Interviewer: The target is a DUF3168 domain-containing protein from Sphingomonadaceae.

Target sequence: MSAEGVLQAAVLAALRGDAVLAAGLNGVFEGPAVKASTPYAELGDLLSVDWGTKTHAGREVRVGVTLRDAAATAVRVRWLAEVAGAAIERCPRDLDGWRVASVALVRMRVLRGPPGQWSAVVEYRVRMMAA

Starting minibinder sequence: SKKEEIKKIKKLAEKTFKEVFGKKPKDVEVDIQNNIAYIAIEGEGSPPKKEEAKEKFKERYKKEYSESIKDFKFLFLN

The predicted pose of the binder on its target:
């Protein structure tokens, strides 16, 4: 099982299983949602690079979540982004065949879309070792 | 009205957080969705001070205004 695969499953489960996000979001989707009611979250494709040694397999994986909202301000989408980030940070560290060595926030950005539409991008860098 | 309630909440939050933090927040932004007020506070305060300010704000809101808002969600920005 790939590091990306086990991590994607864990992040998706953490986002969908968080009680606050479940109450605040109309869905958590893999990739772009086609017809979703705001607010909702999209988990992007996980991209990785080598982070291992010659004797020990390791991966560095970028995890991106985009929250989308329709509101007069970005306050709700910012709040949801903070909750989503916390949920990602609470993911289990032991994942089938892999151990999460570190979870680091890379960025949290709010983007204005068309009038009354907002997105918040949350990106994490996750470093994993074969276990 | 929703606009008037937002203005009242913003003013109360500015006052309360100034008193507890000792310094006026750089910005306060408020939105109301389904009778939940989402309040973003841009300013510096310790975690105990943030908790103190949130509780004092909720107490004051209940005493001074209508109880149409059923919950408050706070976001702190630096």
């Amino acid at each position: 099982m790939s590091a990306e695969g086990v991590l994607q499953a864990a992040v998706l489960a953490a986002l969908r299983g968080d009680a606050v996000l479940a109450a605040g979001l109309n869905g958590v989707f893999e990739g772009p949602a086609v017809k979703a009611s705001t607010p909702y979250a999209e988990l992007g494709d996980l991209l990785s690079v080598d982070w291992g040694t010659k004797t020990h397999a390791g991966r560095e994986v970028r995890v991106g979540v985009t929250l989308r909202d329709a509101a007069a301000t970005a306050v709700r989408v910012r709040w949801l982004a903070e909750v989503a980030g916390a949920a990602i940070e609470r993911c289990p560290r032991d994942l089938d065949g892999w151990r999460v060595a570190s979870v680091a926030l890379v960025r949290m950005r709010v983007l204005r879309g068309p009038p009354g539409q907002w997105s918040a991008v949350v990106e994490y860098r996750v470093r994993m070792m074969a276990a | 009205s929703k606009k008037e309630e937002i203005k009242k909440i913003k003013k109360l939050a500015e006052k309360t957080f100034k008193e507890v933090f000792g310094k006026k927040p750089k910005d306060v932004e408020v939105d109301i969705q389904n009778n939940i007020a989402y309040i973003a506070i841009e300013g510096e305060g310790s975690p105990p001070k943030k908790e103190e300010a949130k509780e004092k704000f909720k107490e004051r809101y209940k005493k001074e205004y209508s109880e149409s808002i059923k919950d408050f969600k706070f976001l702190f920005l630096n």

Designer: Every structure and binding outcome here is computed rather than measured.

Interviewer: The first step changes binder glutamate 29 to lysine in strand 1. The starting design has no reliable placement on the target, so the old contacts are unknown. Does the variant bind less or more avidly?

Designer: Less avidly, by prediction. It has no reliable placement either, so contacts cannot explain the decline. The starting design remains the incumbent.

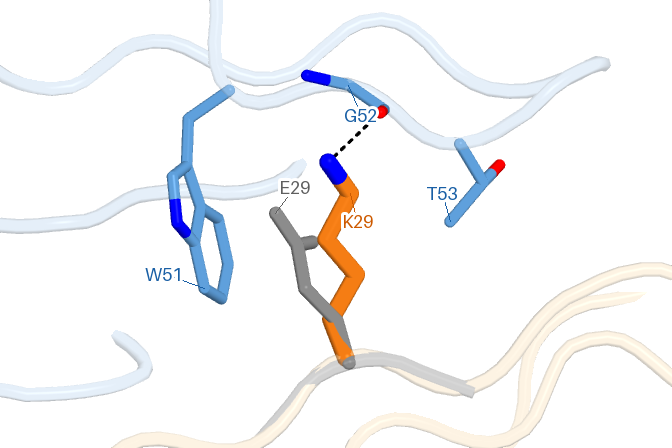
Glutamate 29 to lysine, with the old binder overlaid on the new pose, the old side chain gray, the new one orange, and target Trp51, Gly52 and Thr53 blue. Throughout, dashed lines are the polar contacts of just the one model drawn; a bond that most other predictions lack is treated as absent in the text.

Interviewer: Binder Tyr38, in strand 2, also has no known partners. Is binding lost with tyrosine 38 to methionine?

Designer: Yes, predicted binding declines. The placement stays uncertain and offers no explanation, and the replacement is dropped.

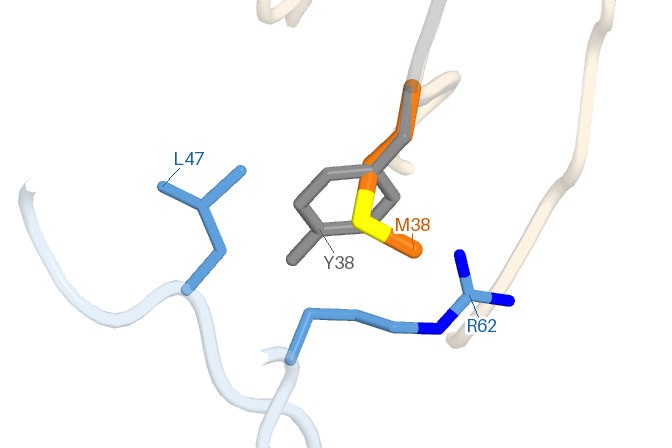
Tyrosine 38 to methionine, with the old binder overlaid on the new pose near target Leu47 and Arg62.

Interviewer: In strand 3, take binder leucine 75 to valine, again with the old contacts unknown. Suppose I say it impairs recognition. True?

Designer: Not true; predicted recognition improves greatly, and this becomes the incumbent. The binder now has a defined position, with its Val75 against target Arg78, Trp79 and Glu82. Valine is shorter and favors strands, so it may let the sheet sit snugly against this helical patch.

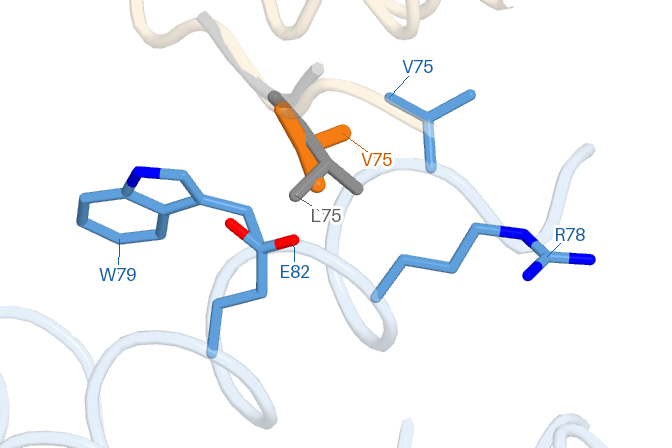
Binder leucine 75 to valine, with target Val75, Arg78, Trp79 and Glu82.

Interviewer: In that arrangement, binder Tyr38 rests against target Val75, Arg76 and Trp79, while binder Ile39 grazes target Val75. How avid is binding with tyrosine 38 to alanine plus isoleucine 39 to leucine?

Designer: Far less avid than the incumbent's, as modelled, and the defined placement disappears. Losing the broad aromatic ring is a plausible cause, but this step cannot separate the two replacements.

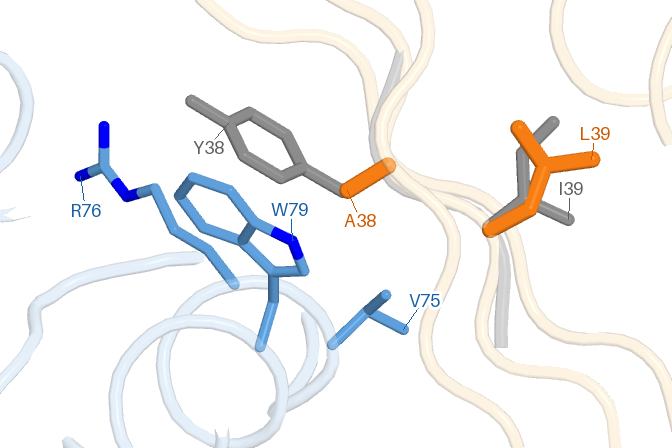
Tyrosine 38 to alanine and isoleucine 39 to leucine, overlaid on the earlier pose with target Val75, Arg76 and Trp79.

Interviewer: Binder Asp31, in strand 1, hydrogen-bonds to Thr73 in a target loop. Does aspartate 31 to serine cost binding?

Designer: Yes, computed binding falls sharply, and the docking becomes uncertain. Serine can form hydrogen bonds too, but it probably lacks the reach or charge that suits the carboxylate to this threonine.

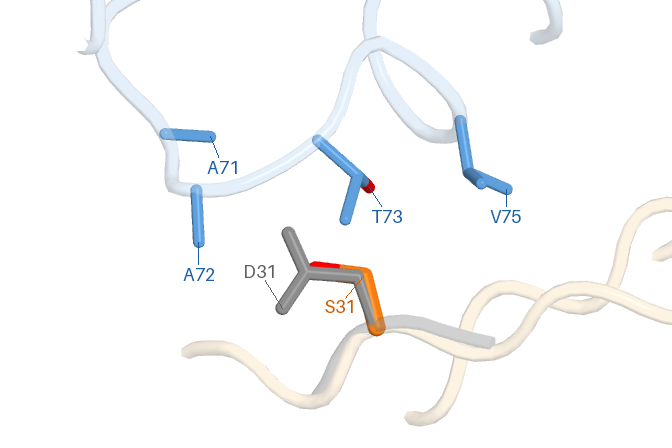
Aspartate 31 to serine, with target Ala71, Ala72, Thr73 and Val75.

Interviewer: Binder Glu29 now lies against target Val75. Changing glutamate 29 to alanine would impair recognition: true?

Designer: True, predicted recognition is badly impaired, with no dependable placement. Glutamate's methylene groups may provide a nonpolar surface for the valine that alanine is too short to supply.

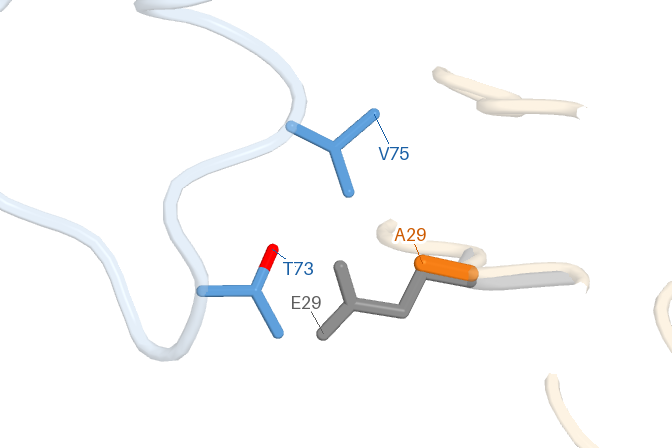
Glutamate 29 to alanine, overlaid on the earlier pose with target Thr73 and Val75.

Interviewer: What about binder tyrosine 38 to threonine alone, replacing the ring that meets target Val75, Arg76 and Trp79? Less avid or more?

Designer: Much less avid in the prediction, and the binder has no settled position. This isolates Tyr38. Threonine keeps a hydroxyl and suits a strand, so the ring's size and flat surface are probably what it cannot replace.

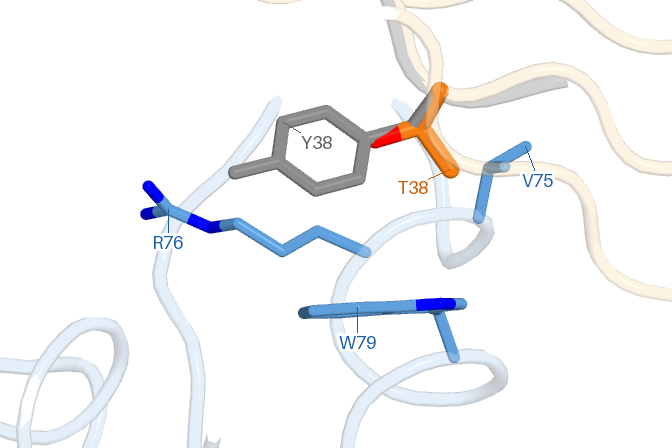
Tyrosine 38 to threonine, overlaid on the earlier pose with target Val75, Arg76 and Trp79.

Interviewer: Binder Ile39 only brushes target Val75, and binder Leu77, in strand 3, leans on target Arg78. Is binding lost with isoleucine 39 to valine plus leucine 77 to methionine?

Designer: No, it's predicted to be preserved at about the same level, so the incumbent stays. Val39 and Met77 keep those respective contacts, which suggests both sites accept some variation among hydrophobic side chains.

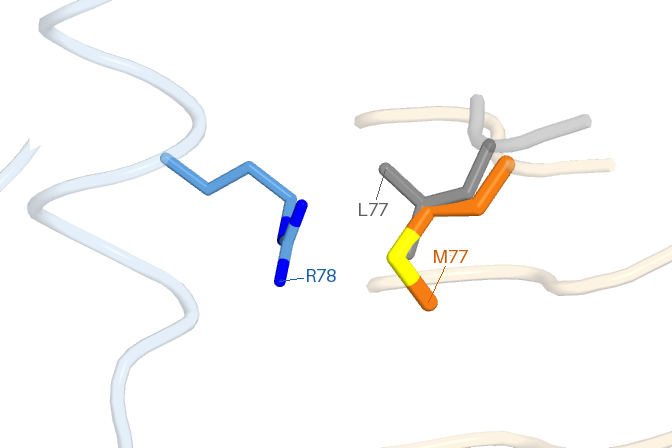
Leucine 77 to methionine, with target Arg78.

Interviewer: Binder Lys73, in strand 3, lies along target Trp79. Is it true that lysine 73 to valine would impair recognition?

Designer: True, modelled recognition suffers greatly, and no clear docking remains. Lysine's long chain can stretch across an indole ring, whereas valine probably falls short.

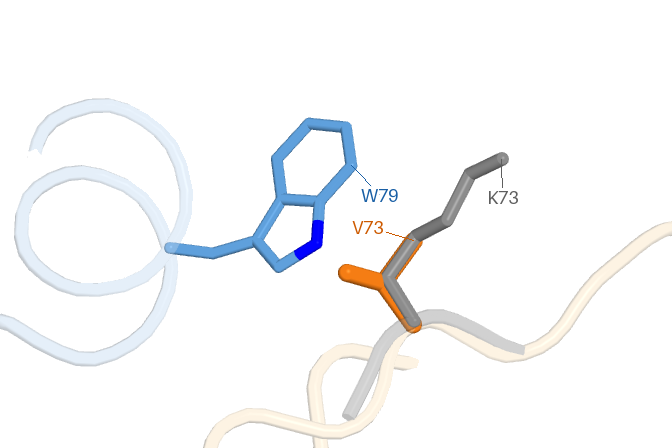
Lysine 73 to valine, overlaid on the earlier pose with target Trp79.

Interviewer: Binder Phe76 makes only glancing contact with target Glu82. Does the phenylalanine 76 to tyrosine variant bind less or more avidly?

Designer: About equally avidly, by prediction, so it isn't carried forward. Tyr76 has the same marginal contact, and its added hydroxyl apparently contributes little.

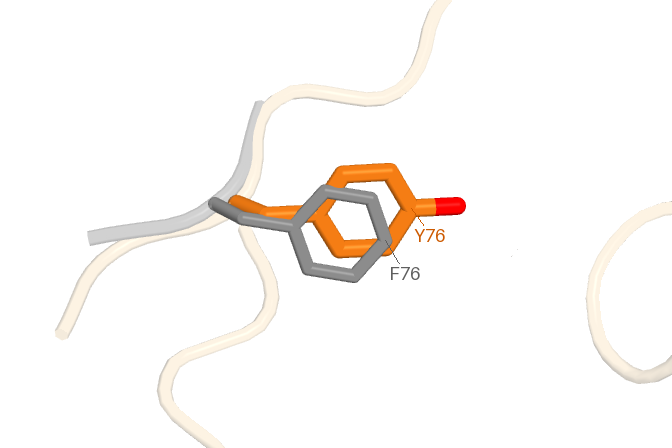
Phenylalanine 76 to tyrosine, with no target residue close enough to be drawn.

Interviewer: Back to binder Ile39, in strand 2, which scarcely reaches target Val75. Does binding decline with isoleucine 39 to arginine?

Designer: Yes, predicted binding declines steeply, and the placement becomes unreliable. So faint a contact hardly explains that. Strand side chains alternate faces, so this one may point toward the binder's core, where a charge would be disruptive.

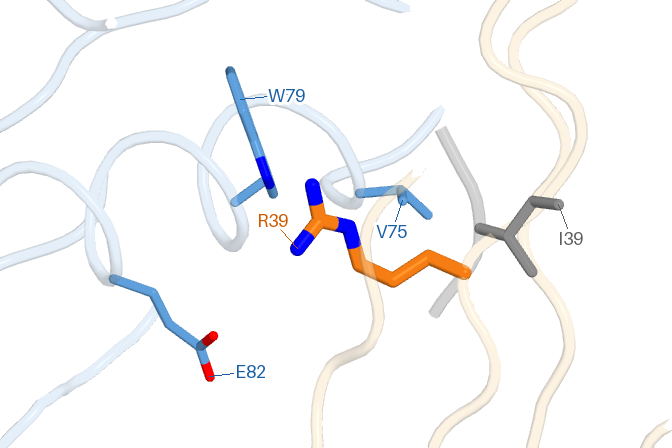
Isoleucine 39 to arginine, overlaid on the earlier pose with target Val75, Trp79 and Glu82.

Interviewer: Binder Val75 sits among target Arg78, Trp79 and Glu82. Would it be fair to say valine 75 to methionine impairs recognition?

Designer: It would; computed recognition is far poorer, with no defined docking. Both leucine and methionine fare much worse than valine here, suggesting that this spot needs a compact, beta-branched shape and that hydrophobicity alone is insufficient.

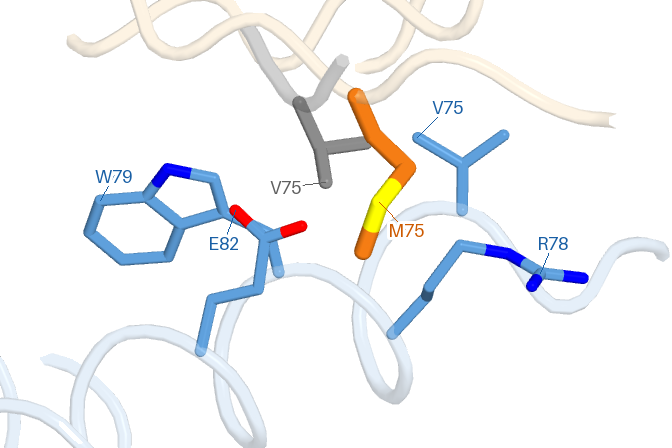
Binder valine 75 to methionine, with target Val75, Arg78, Trp79 and Glu82.

Interviewer: Binder Tyr38 covers target Val75, Arg76 and Trp79, and binder Ala40 touches that same valine. How avidly does a variant with tyrosine 38 to lysine and alanine 40 to valine bind?

Designer: Far less avidly, the prediction says, and its position is unresolved. Lysine removes the ring and brings positive charge near target Arg76, while Val40 might crowd the interface. Either or both could be responsible.

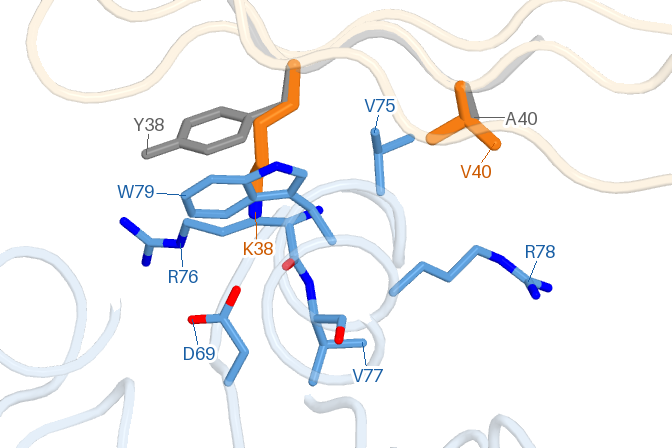
Tyrosine 38 to lysine and alanine 40 to valine, overlaid on the earlier pose with target residues including Val75, Arg76 and Trp79.

Interviewer: Is binding lost with binder aspartate 31 to glycine, at the residue that hydrogen-bonds to target Thr73?

Designer: Yes, expected binding drops heavily, and the binder cannot be placed reliably. Glycine may loosen the strand, but since serine also fares badly, the missing carboxylate is the simpler inference.

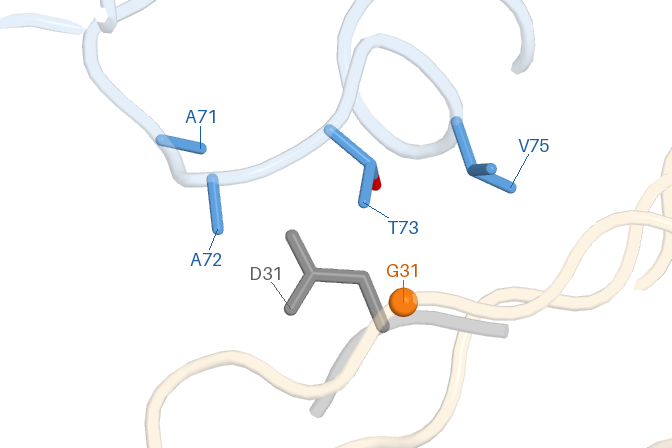
Aspartate 31 to glycine, with target Ala71, Ala72, Thr73 and Val75.

Interviewer: Binder Phe74 just skims target Trp79. Changing phenylalanine 74 to leucine would impair recognition. True?

Designer: True, and by a large predicted margin. Leu74 still skims the tryptophan, but neighboring binder Val75 loses its contact with target Arg78. The phenylalanine may support strand 3 in a position that presents the valine properly.

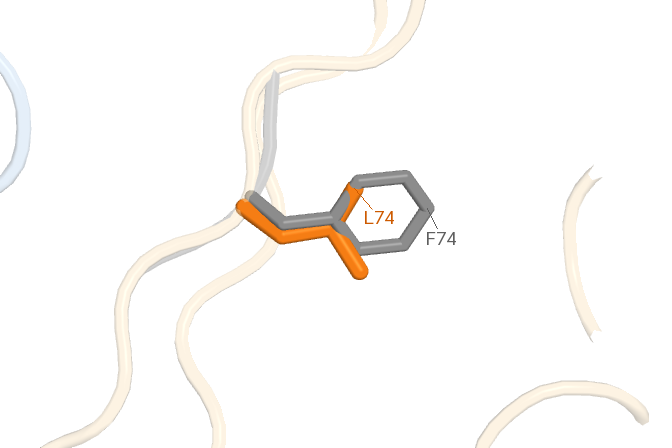
Phenylalanine 74 to leucine, with no target residue close enough to be drawn.

Interviewer: Binder Gln33, in strand 1, rests on target Arg76. Is binding less or more avid with glutamine 33 to histidine?

Designer: Far more avid, as modelled, making this the new incumbent, with binder Val75 retained. His33 keeps the contact with target Arg76 and adds target Ala71. Its flat ring probably bridges the helix and the adjoining loop better than flexible glutamine does.

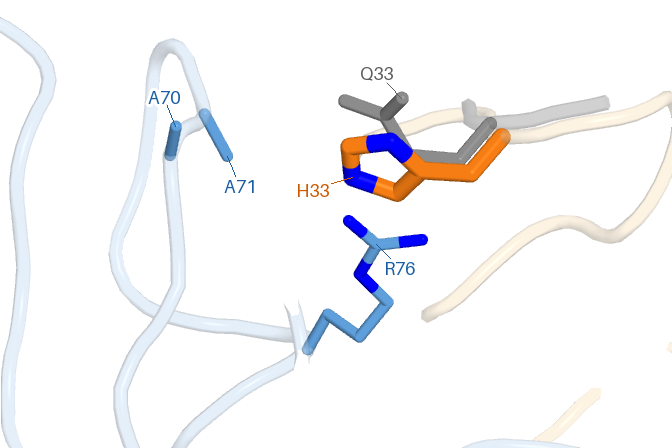
Glutamine 33 to histidine, with target Ala70, Ala71 and Arg76.

Interviewer: With binder His33 touching target Ala71 and Arg76, does histidine 33 to glutamate lose binding?

Designer: Yes, predicted binding is much weaker. Glu33 still meets the arginine but no longer the alanine. Ring packing seems to matter more here than offering the arginine an opposite charge, and histidine stays.

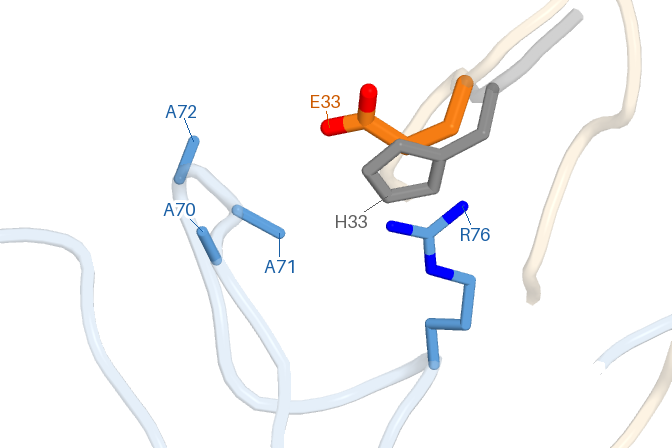
Histidine 33 to glutamate, with target Ala70, Ala71, Ala72 and Arg76.

Interviewer: Binder Thr16, in helix 1, has no persistent target contact, while binder Lys73 lies on target Trp79. Suppose I claim that threonine 16 to valine plus lysine 73 to arginine impairs recognition?

Designer: Not true; predicted recognition improves, and both replacements enter the incumbent. Val16 has no persistent contact either, and Arg73 stays on the tryptophan. Arginine's flat, charged group may suit the indole, or valine may stabilize the binder's fold. Neither can be credited alone.

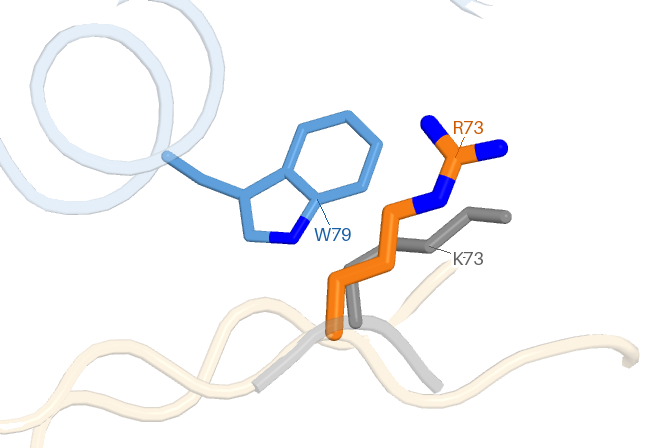
Lysine 73 to arginine, with target Trp79.

Interviewer: Binder Ser68, in a loop, has no regular target partner, and binder Leu77 meets target Arg78. Do serine 68 to arginine and leucine 77 to isoleucine together make binding less or more avid?

Designer: About equally avid, by computation, so neither is kept. Arg68 gains no lasting contact, and Ile77 still meets target Arg78, consistent with a tolerant hydrophobic site.

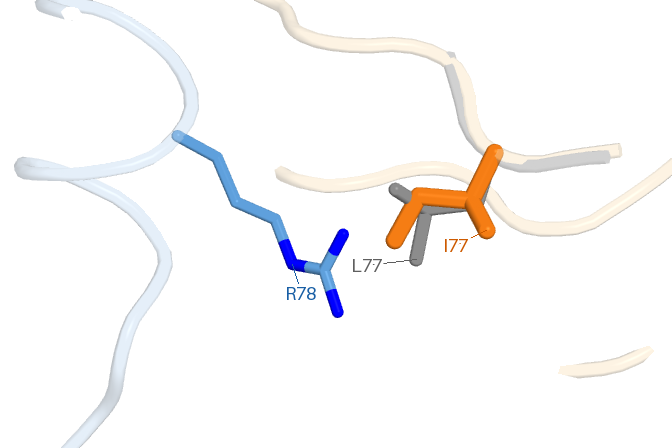
Leucine 77 to isoleucine, with target Arg78.

Interviewer: Which design is best overall?

Designer: The one carrying leucine 75 to valine, glutamine 33 to histidine, threonine 16 to valine and lysine 73 to arginine. It is predicted to bind far better than the start, with a confidently modelled interface.

Its sequence: SKKEEIKKIKKLAEKVFKEVFGKKPKDVEVDIHNNIAYIAIEGEGSPPKKEEAKEKFKERYKKEYSESIKDFRFVFLN

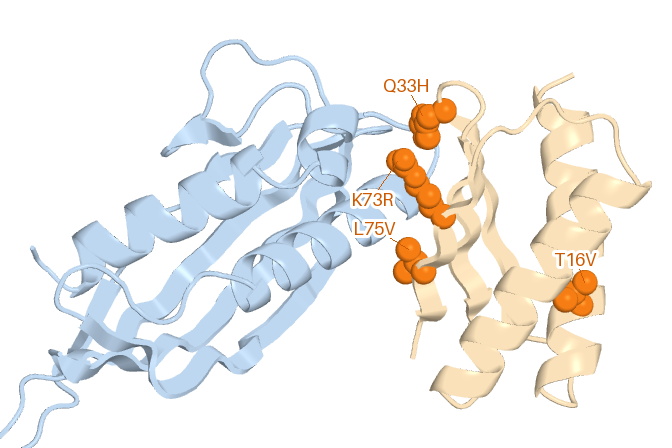
The whole final complex, with the target pale blue, the binder pale orange and side chains that differ from the start as orange spheres.

Interviewer: So what does this target want from a binder?

Designer: The predictions favor a sheet laid against the target's helical Val75, Arg76, Arg78 and Trp79, reaching to Ala71 and Thr73 in the loop. In binder strand 3, they favor compact valine at 75 against target Arg78 and Trp79, and a long, positively charged residue at 73 over that tryptophan. Binder position 77 appears to accept leucine, methionine or isoleucine, though the alternatives appear only in paired replacements.

In strand 2, they favor binder Tyr38 across target Val75, Arg76 and Trp79, with binder Ala40 also meeting the valine. In strand 1, they favor Glu29 against target Thr73 and Val75, Asp31 hydrogen-bonding to that threonine, and His33 spanning target Ala71 and Arg76.

On the binder, they argue against longer side chains at 75, small ones at 29, 31 or 73, and losing the ring at 33 or 38. They also disfavor arginine at 39 and leucine at 74, so residues that hardly reach the target still deserve care, probably because they hold the contacting ones in place.